# Substitutions in a minibinder against LptE

The target was the LPS-assembly lipoprotein LptE from a Gammaproteobacteria bacterium.

Target sequence: MSGVLRTGLLLAVSLCAACGFHLRGDVALPDWLERVQVESEARYGEVAEELRRALRAAGAAVVEHPEGAQAVIRIEGEQSRRRILSVGSDGRPSEYELIYSLSYSVQDPAGGPRARPRSVTERRAYTFDEAEVLGKSTERDQLWRELRRLAVTAVLTRLRYSAAPRGGR

Starting binder sequence: NNGGGSMEEKMRQLRSFKEYMSQLLADLASARAGLAEAEEDGDEEEAAEQREYVETAQKNIRPLTKWFEREFV

Co-folded model of the target and the binder:
């Protein structure tokens, strides 16, 4: 009796889980981002591919070469680090912050003046538990991937509200 | 703790102090470099962020040095 109902509920839950991405990606990209190239050095390939996926999900055609692009988005740098937020009276850190920064530029595909790089930064504070943090490398990797994903989303948000590069002048 | 245990604990605490002070000084140096770059670029949002990082690192040096003075001086 409940097999069809259970299948319907599972499908509904799956669709609801996807709604968060749609809400953040519902704002249309500006016309100058309909066809874009994402360029990076090999060491930034993972975040570059995340940006390509996010641009496609937002409706852009991501092209391999600048000839078909209206803009080139270049990944200029990627940095991740941890800093101490607070030190307790026992001489040990009590809080840390994970910080991920992504640097990019938007350039005319025909070339031209170098665009000034722009950066986005994503942060997550957490309480220090030395045994748990150091012993859980998988959880540390997941936190870095989450911050990277948030940074890519922040880049899209900035692109949605920015002016086209001064190409074709 | 008598003898070896107490000495091992003191050496561990000294290594921890050196490690944490080194981290704070690195945090401070990185934040100061980032602040100088943000000011040169005219990026006021980034500059404000880097100033907060400078202040946080500076603020944390005092409790660490007070702990060291209490335990080793």
């Amino acid at each position: 009796m409940s097999g069809v109902l259970r299948t319907g509920l599972l499908l509904a839950v799956s669709l609801c889980a996807a709604c968060g991405f749609h809400l953040r990606g519902d704002v249309a990209l500006p016309d100058w981002l309909e066809r874009v190239q994402v360029e990076s050095e090999a060491r930034y390939g993972e975040v570059a591919e995340e940006l390509r996926r996010a641009l496609r999900a937002a409706g852009a055609a991501v092209v391999e070469h600048p000839e078909g692009a209206q803009a080139v988005i270049r990944i200029e740098g990627e940095q991740s680090r941890r800093r101490i937020l607070s030190v307790g009276s026992d001489g040990r850190p009590s809080e840390y912050e994970l910080i991920y920064s992504l640097s990019y530029s938007v350039q005319d595909p025909a070339g031209g003046p170098r665009a000034r790089p722009r950066s986005v930064t994503e942060r997550r504070a957490y309480t220090f538990d030395e045994a748990e943090v150091l012993g859980k490398s998988t959880e540390r990797d997941q936190l870095w991937r989450e911050l990277r994903r948030l940074a890519v989303t922040a880049v899209l948000t900035r692109l949605r509200y920015s002016a086209a590069p001064r190409g074709g002048r | 703790n008598n003898g070896g245990g107490s000495m091992e604990e003191k050496m561990r605490q000294l290594r921890s102090f050196k490690e944490y002070m080194s981290q704070l000084l690195a945090d401070l140096a990185s934040a100061r470099a980032g602040l100088a770059e943000a000011e040169e670029d005219g990026d006021e949002e980034e500059a404000a962020e880097q100033r907060e990082y400078v202040e946080t690192a500076q603020k944390n040096i005092r409790p660490l040095t007070k702990w060291f003075e209490r335990e080793f001086v």

All structures and binding effects described here were predicted by computation, not measured.

## Valine in place of Glu52

Glu52, on the binder's second helix, formed salt bridges with the target's Arg83 and Arg123. The predicted change in binding with valine was a decrease. Valine made no steady target contact, and binder Pro63 lost its hold on target Val87. The loss of charge pairing was the likely cost.

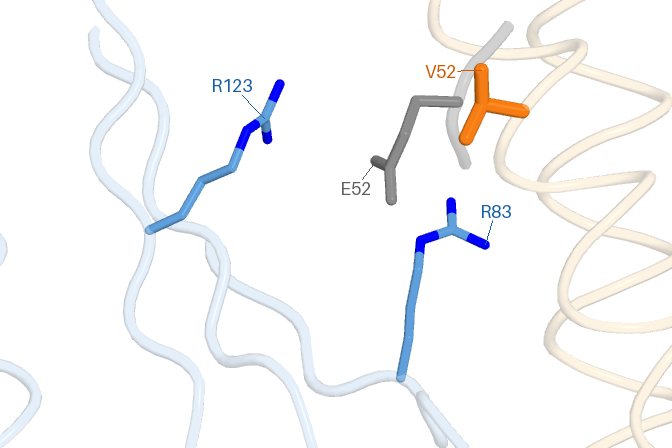
Valine (orange) in place of Glu52 (gray), with target Arg83 and Arg123 (blue). These views use one predicted model apiece and draw its polar contacts as dashes; the text follows the consensus of the predictions, so the two can differ.

## Asparagine in place of Leu24

Leu24, on the binder's first helix, rested against target Ile84. With asparagine, predicted binding stayed about level. The new residue only grazed Ile84, and other contacts shifted: binder Asn60, for example, exchanged its two hydrogen bonds to the target backbone for one at Ile84. Gains and losses may have balanced, and leucine was kept.

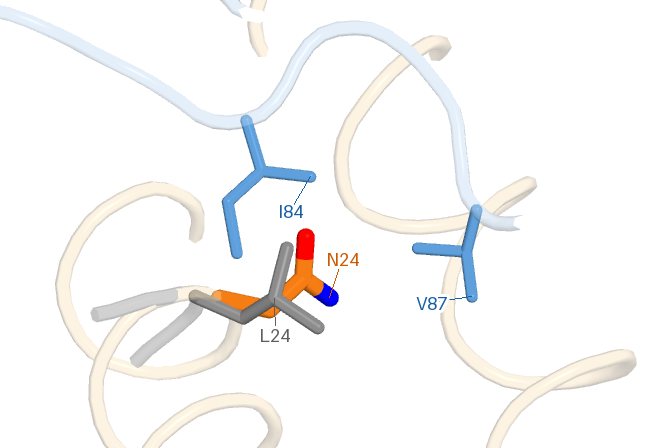
Asparagine in place of Leu24, with target Ile84 and Val87.

## Glutamate in place of Asp27

The binder's Asp27, on the first helix, lay against target Arg83 and hydrogen-bonded to the backbone of Ile84. Against the best design so far, glutamate produced a near tie in computed binding. It preserved both contacts, suggesting room for a longer acid but no benefit from one. Aspartate stayed.

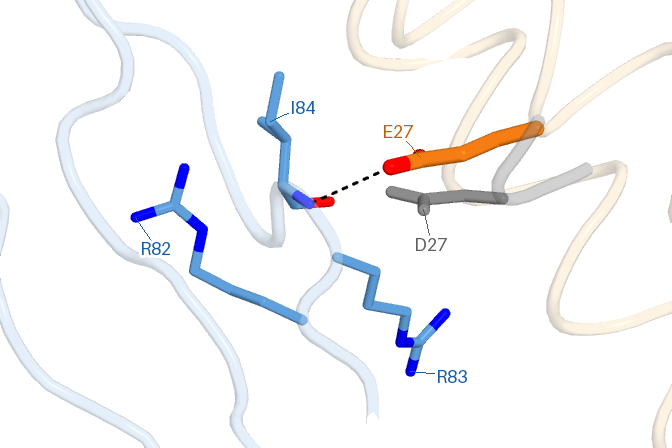
Glutamate in place of Asp27, with target Arg82, Arg83 and Ile84.

## Aspartate in place of Tyr20

Tyr20, on the binder's first helix, leaned on Arg92 and Pro93 in a target loop. With aspartate, modelled affinity worsened. Only the Pro93 contact survived, and a carboxylate, which is costly to strip of water, was probably a poor partner for the nonpolar proline ring.

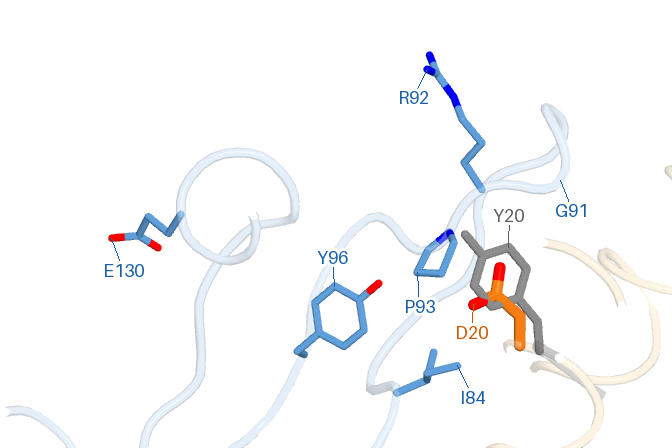
Aspartate in place of Tyr20, with target residues including Arg92 and Pro93.

## Valine in place of Tyr20

The next design replaced the same tyrosine, beside target Arg92 and Pro93, with valine. The predicted change in binding was negligible. Like aspartate, valine touched only Pro93, which suggested that a nonpolar surface there mattered more than reaching Arg92. The starting binder remained the best design so far.

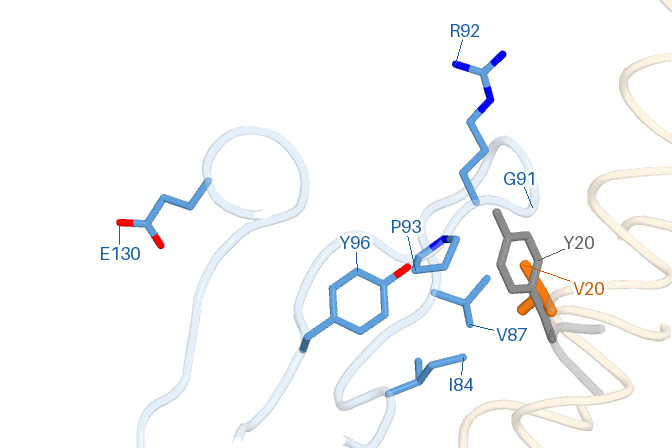
Valine in place of Tyr20, with target residues including Val87, Arg92 and Pro93.

## Phenylalanine in place of Glu49

Glu49, on the binder's second helix, only brushed target Thr121 and Arg123. With phenylalanine, predicted binding went up, and the substitution was carried forward.

The ring settled against Arg83, Ile99, Thr121 and Arg123 on the target's strands. Binder Asp41 and Asp43 gained contacts around target Arg118 and Ser119, although binder Glu52 lost its salt bridge to Arg83. The benefit could have come from the added contacts, the removal of the glutamate, or both.

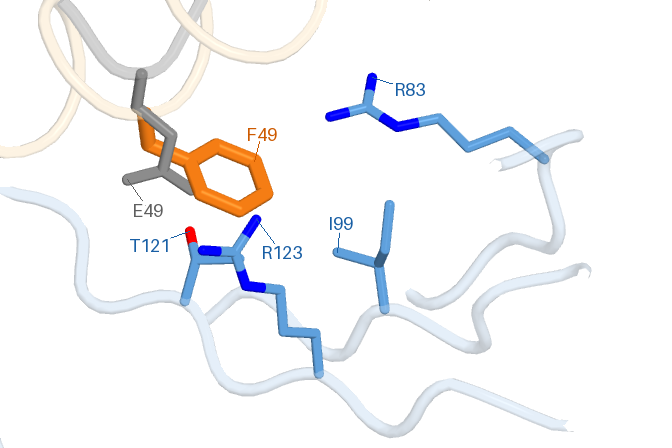
Phenylalanine in place of Glu49, with target Arg83, Ile99, Thr121 and Arg123.

## Isoleucine in place of Ser16

Ser16, on the binder's first helix, had no lasting contact with the target. When isoleucine was tried, a large advantage in predicted binding went to the best design so far. Isoleucine scarcely reached target Arg92. Binder Asp43 let go of target Arg118 and Ser119, while binder Glu46 traded Ser119 for a salt bridge with target Arg123. These distant shifts did not readily explain so large a loss.

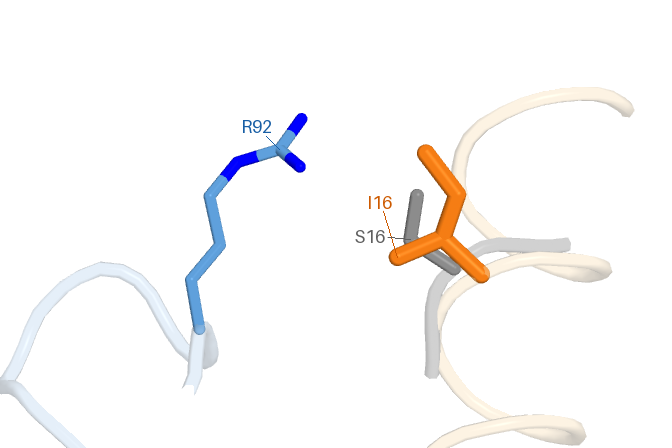
Isoleucine in place of Ser16, with target Arg92.

## Lysine in place of Thr56

Thr56, on the binder's second helix, sat against target Leu85. With lysine, computed affinity worsened. The Leu85 contact persisted, but binder Asp41 and Asp43 lost their contacts around target Arg118 and Ser119. A long, positive side chain may have been unwelcome near target Arg83.

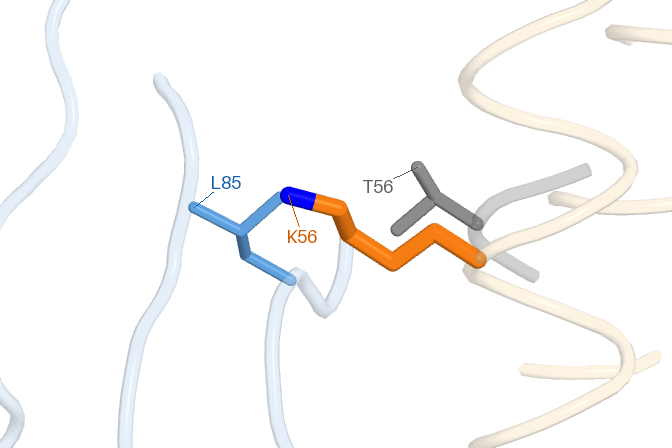
Lysine in place of Thr56, with target Leu85.

## Isoleucine in place of Thr56

Isoleucine kept the branched shape of the threonine that touched target Leu85, but lacked its hydroxyl. The predicted effect was a decrease in binding. Isoleucine still met Leu85, and binder Ser30 and Tyr53 gained contacts, but those of binder Asp41 and Asp43 were again lost. Together with the lysine result, this suggested a preference for a small, polar residue, and threonine stayed.

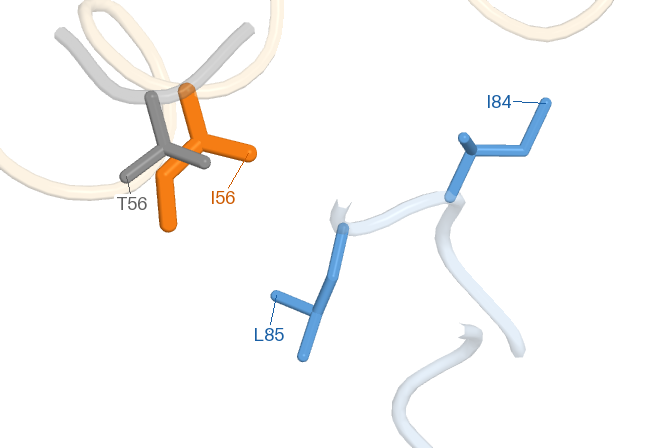
Isoleucine in place of Thr56, with target Ile84 and Leu85.

## Tyrosine in place of Phe49

The binder's Phe49 lay across target Arg83, Ile99, Thr121 and Arg123. With tyrosine, modelled binding held roughly steady. The new side chain touched and hydrogen-bonded to target Glu97 and Arg123 but left the other three residues. Polar contacts apparently made up for the lost packing, and phenylalanine was retained.

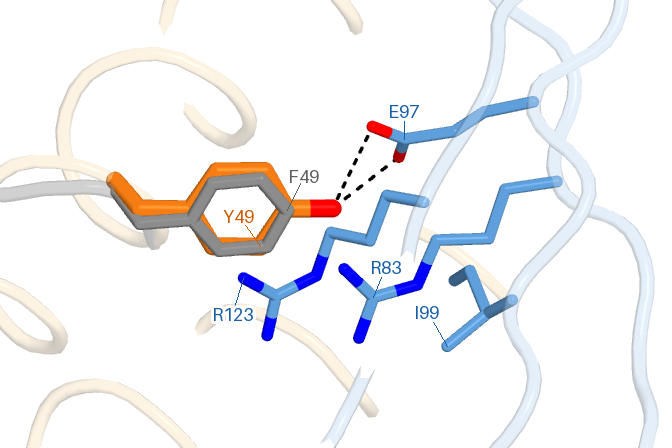
Tyrosine in place of Phe49, with the earlier binder overlaid on the new pose beside target Arg83, Glu97, Ile99 and Arg123.

## Lysine in place of Tyr53

Tyr53, on the binder's second helix, pressed against target Arg83 and Ile84 and hydrogen-bonded to the latter's backbone. Compared with the lysine variant, the best design so far had the advantage in predicted binding. The variant adopted a different pose, with lysine just skimming target Thr121 and Glu122. Trading a broad ring for a positive charge beside Arg83 probably disfavored the earlier arrangement.

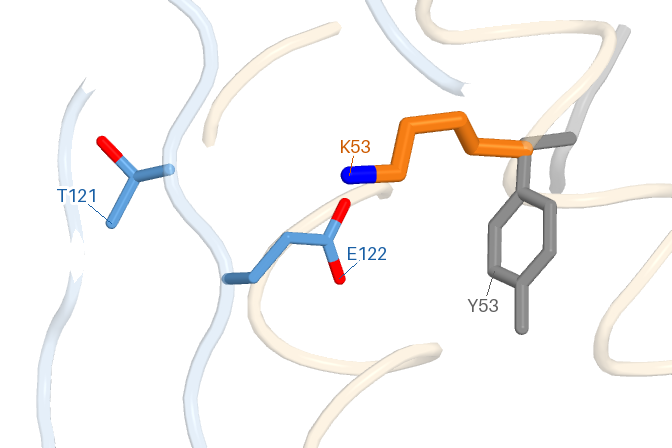
Lysine in place of Tyr53, with the earlier binder overlaid on the new pose beside target Thr121 and Glu122.

## Lysine in place of Asn60

Asn60, on the binder's second helix, hydrogen-bonded to the target backbone at Leu85 and Val87 and touched Ser86 and Val87. With lysine, predicted affinity worsened sharply. The variant could not be placed reliably, so its contacts were unknown. An amide can both donate and accept hydrogen bonds along a strand, a pairing that the longer, donor-only lysine presumably could not reproduce.

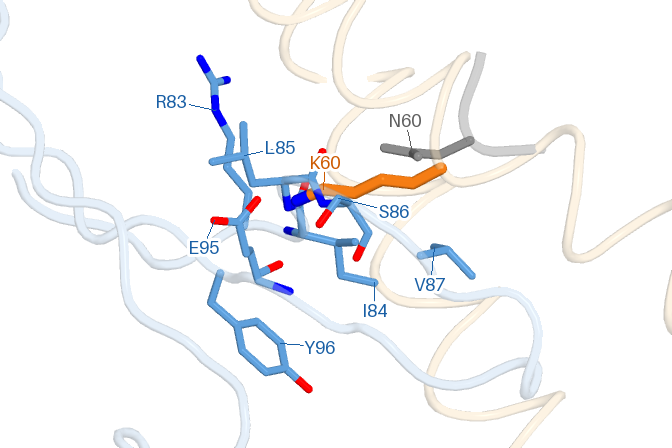
Lysine in place of Asn60, overlaid on the earlier pose with target residues including Leu85, Ser86 and Val87.

## Asparagine in place of Leu64

Leu64, one turn farther along the binder's helix, contacted target Val87 and Gly91. With asparagine, computed binding went down steeply, and no trustworthy pose emerged. A polar amide was probably a poor replacement for leucine in this nonpolar contact.

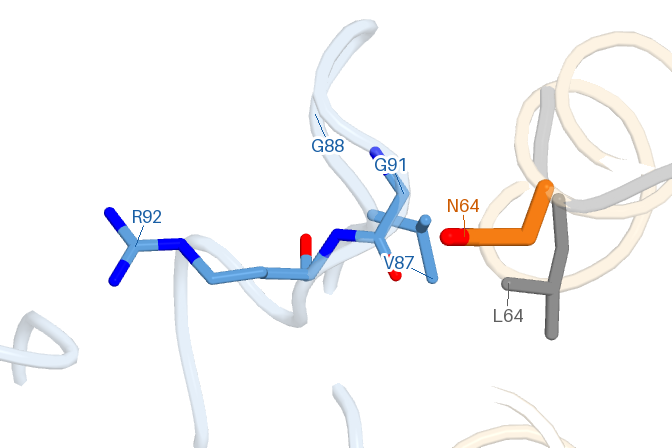
Asparagine in place of Leu64, overlaid on the earlier pose with target Val87, Gly88, Gly91 and Arg92.

## Asparagine in place of Phe49

This substitution removed the binder ring that covered target Arg83, Ile99, Thr121 and Arg123. Against the best design so far, the advantage in predicted binding went to the variant, and asparagine was carried forward.

Asn49 made only glancing contact with Thr121 and Arg123. However, binder Glu52 regained its salt bridge to target Arg83, binder Thr56 hydrogen-bonded to the same arginine, and binder Tyr53 met target Ile99 while giving up its backbone hydrogen bond. The ring was evidently dispensable. Every neutral residue tried here fared better than glutamate, so shedding that charge may have been the shared benefit, with the smaller asparagine also leaving its neighbors room to engage.

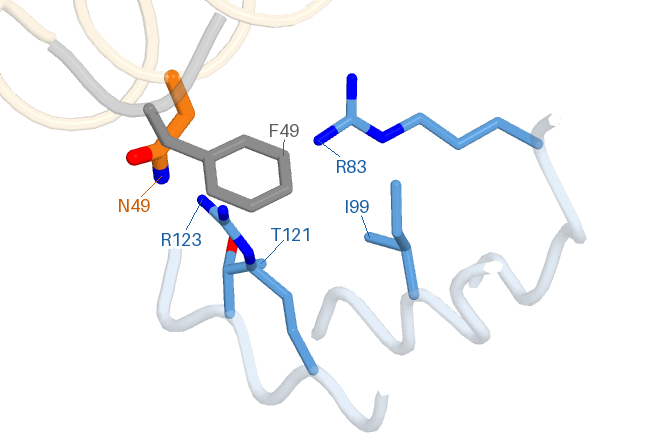
Asparagine in place of Phe49, with target Arg83, Ile99, Thr121 and Arg123.

## Phenylalanine in place of Leu24

The binder's Leu24 still rested on target Ile84. With phenylalanine, expected affinity worsened greatly, and the binder's placement became uncertain. Since asparagine had been tolerated here in the starting binder, the ring's bulk was the likely problem.

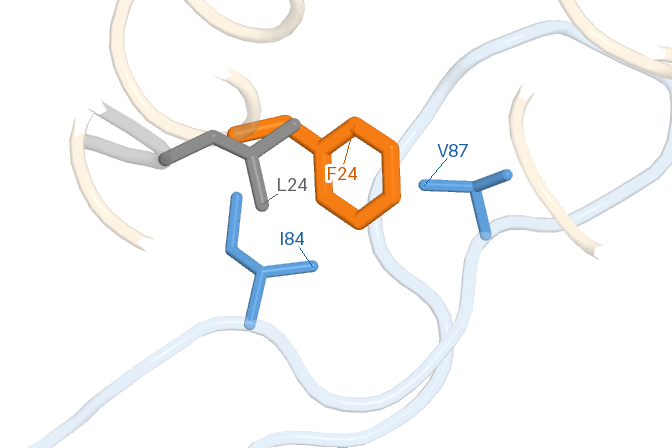
Phenylalanine in place of Leu24, with target Ile84 and Val87.

## What the predictions favored

The best design overall differed from the start only by asparagine in place of Glu49, reached by way of phenylalanine. Its predicted binding was far better than that of the starting binder, and its interface was modelled with confidence.

Final binder sequence: NNGGGSMEEKMRQLRSFKEYMSQLLADLASARAGLAEAEEDGDEEEAANQREYVETAQKNIRPLTKWFEREFV

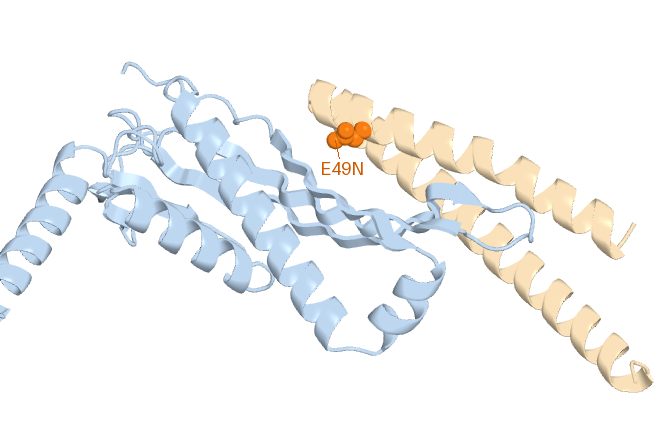
The final complex, with the target in pale blue, the binder in pale orange and the substituted Asn49 as orange spheres.

The predictions favored a binder that followed the target's strand and loop from Arg83 to Pro93. On the binder, the strongest preferences were for an amide at position 60 to pair with the target backbone, a nonpolar residue at 64, and modest size at 24. Around target Arg83, they favored an acid at binder position 52, an aromatic ring at 53 and a small polar residue at 56, with a small neutral residue at 49. Binder position 27 accepted either acid, and position 20 accepted tyrosine or valine. Binder Trp67 and Arg70 hydrogen-bonded to the target loop's backbone, but their importance went untested.

The binder residues that the predictions disfavored were lysine at 53, 56 or 60, acids at 20 or 49, valine at 52, asparagine at 64, and larger hydrophobic side chains at 16, 24 or 56.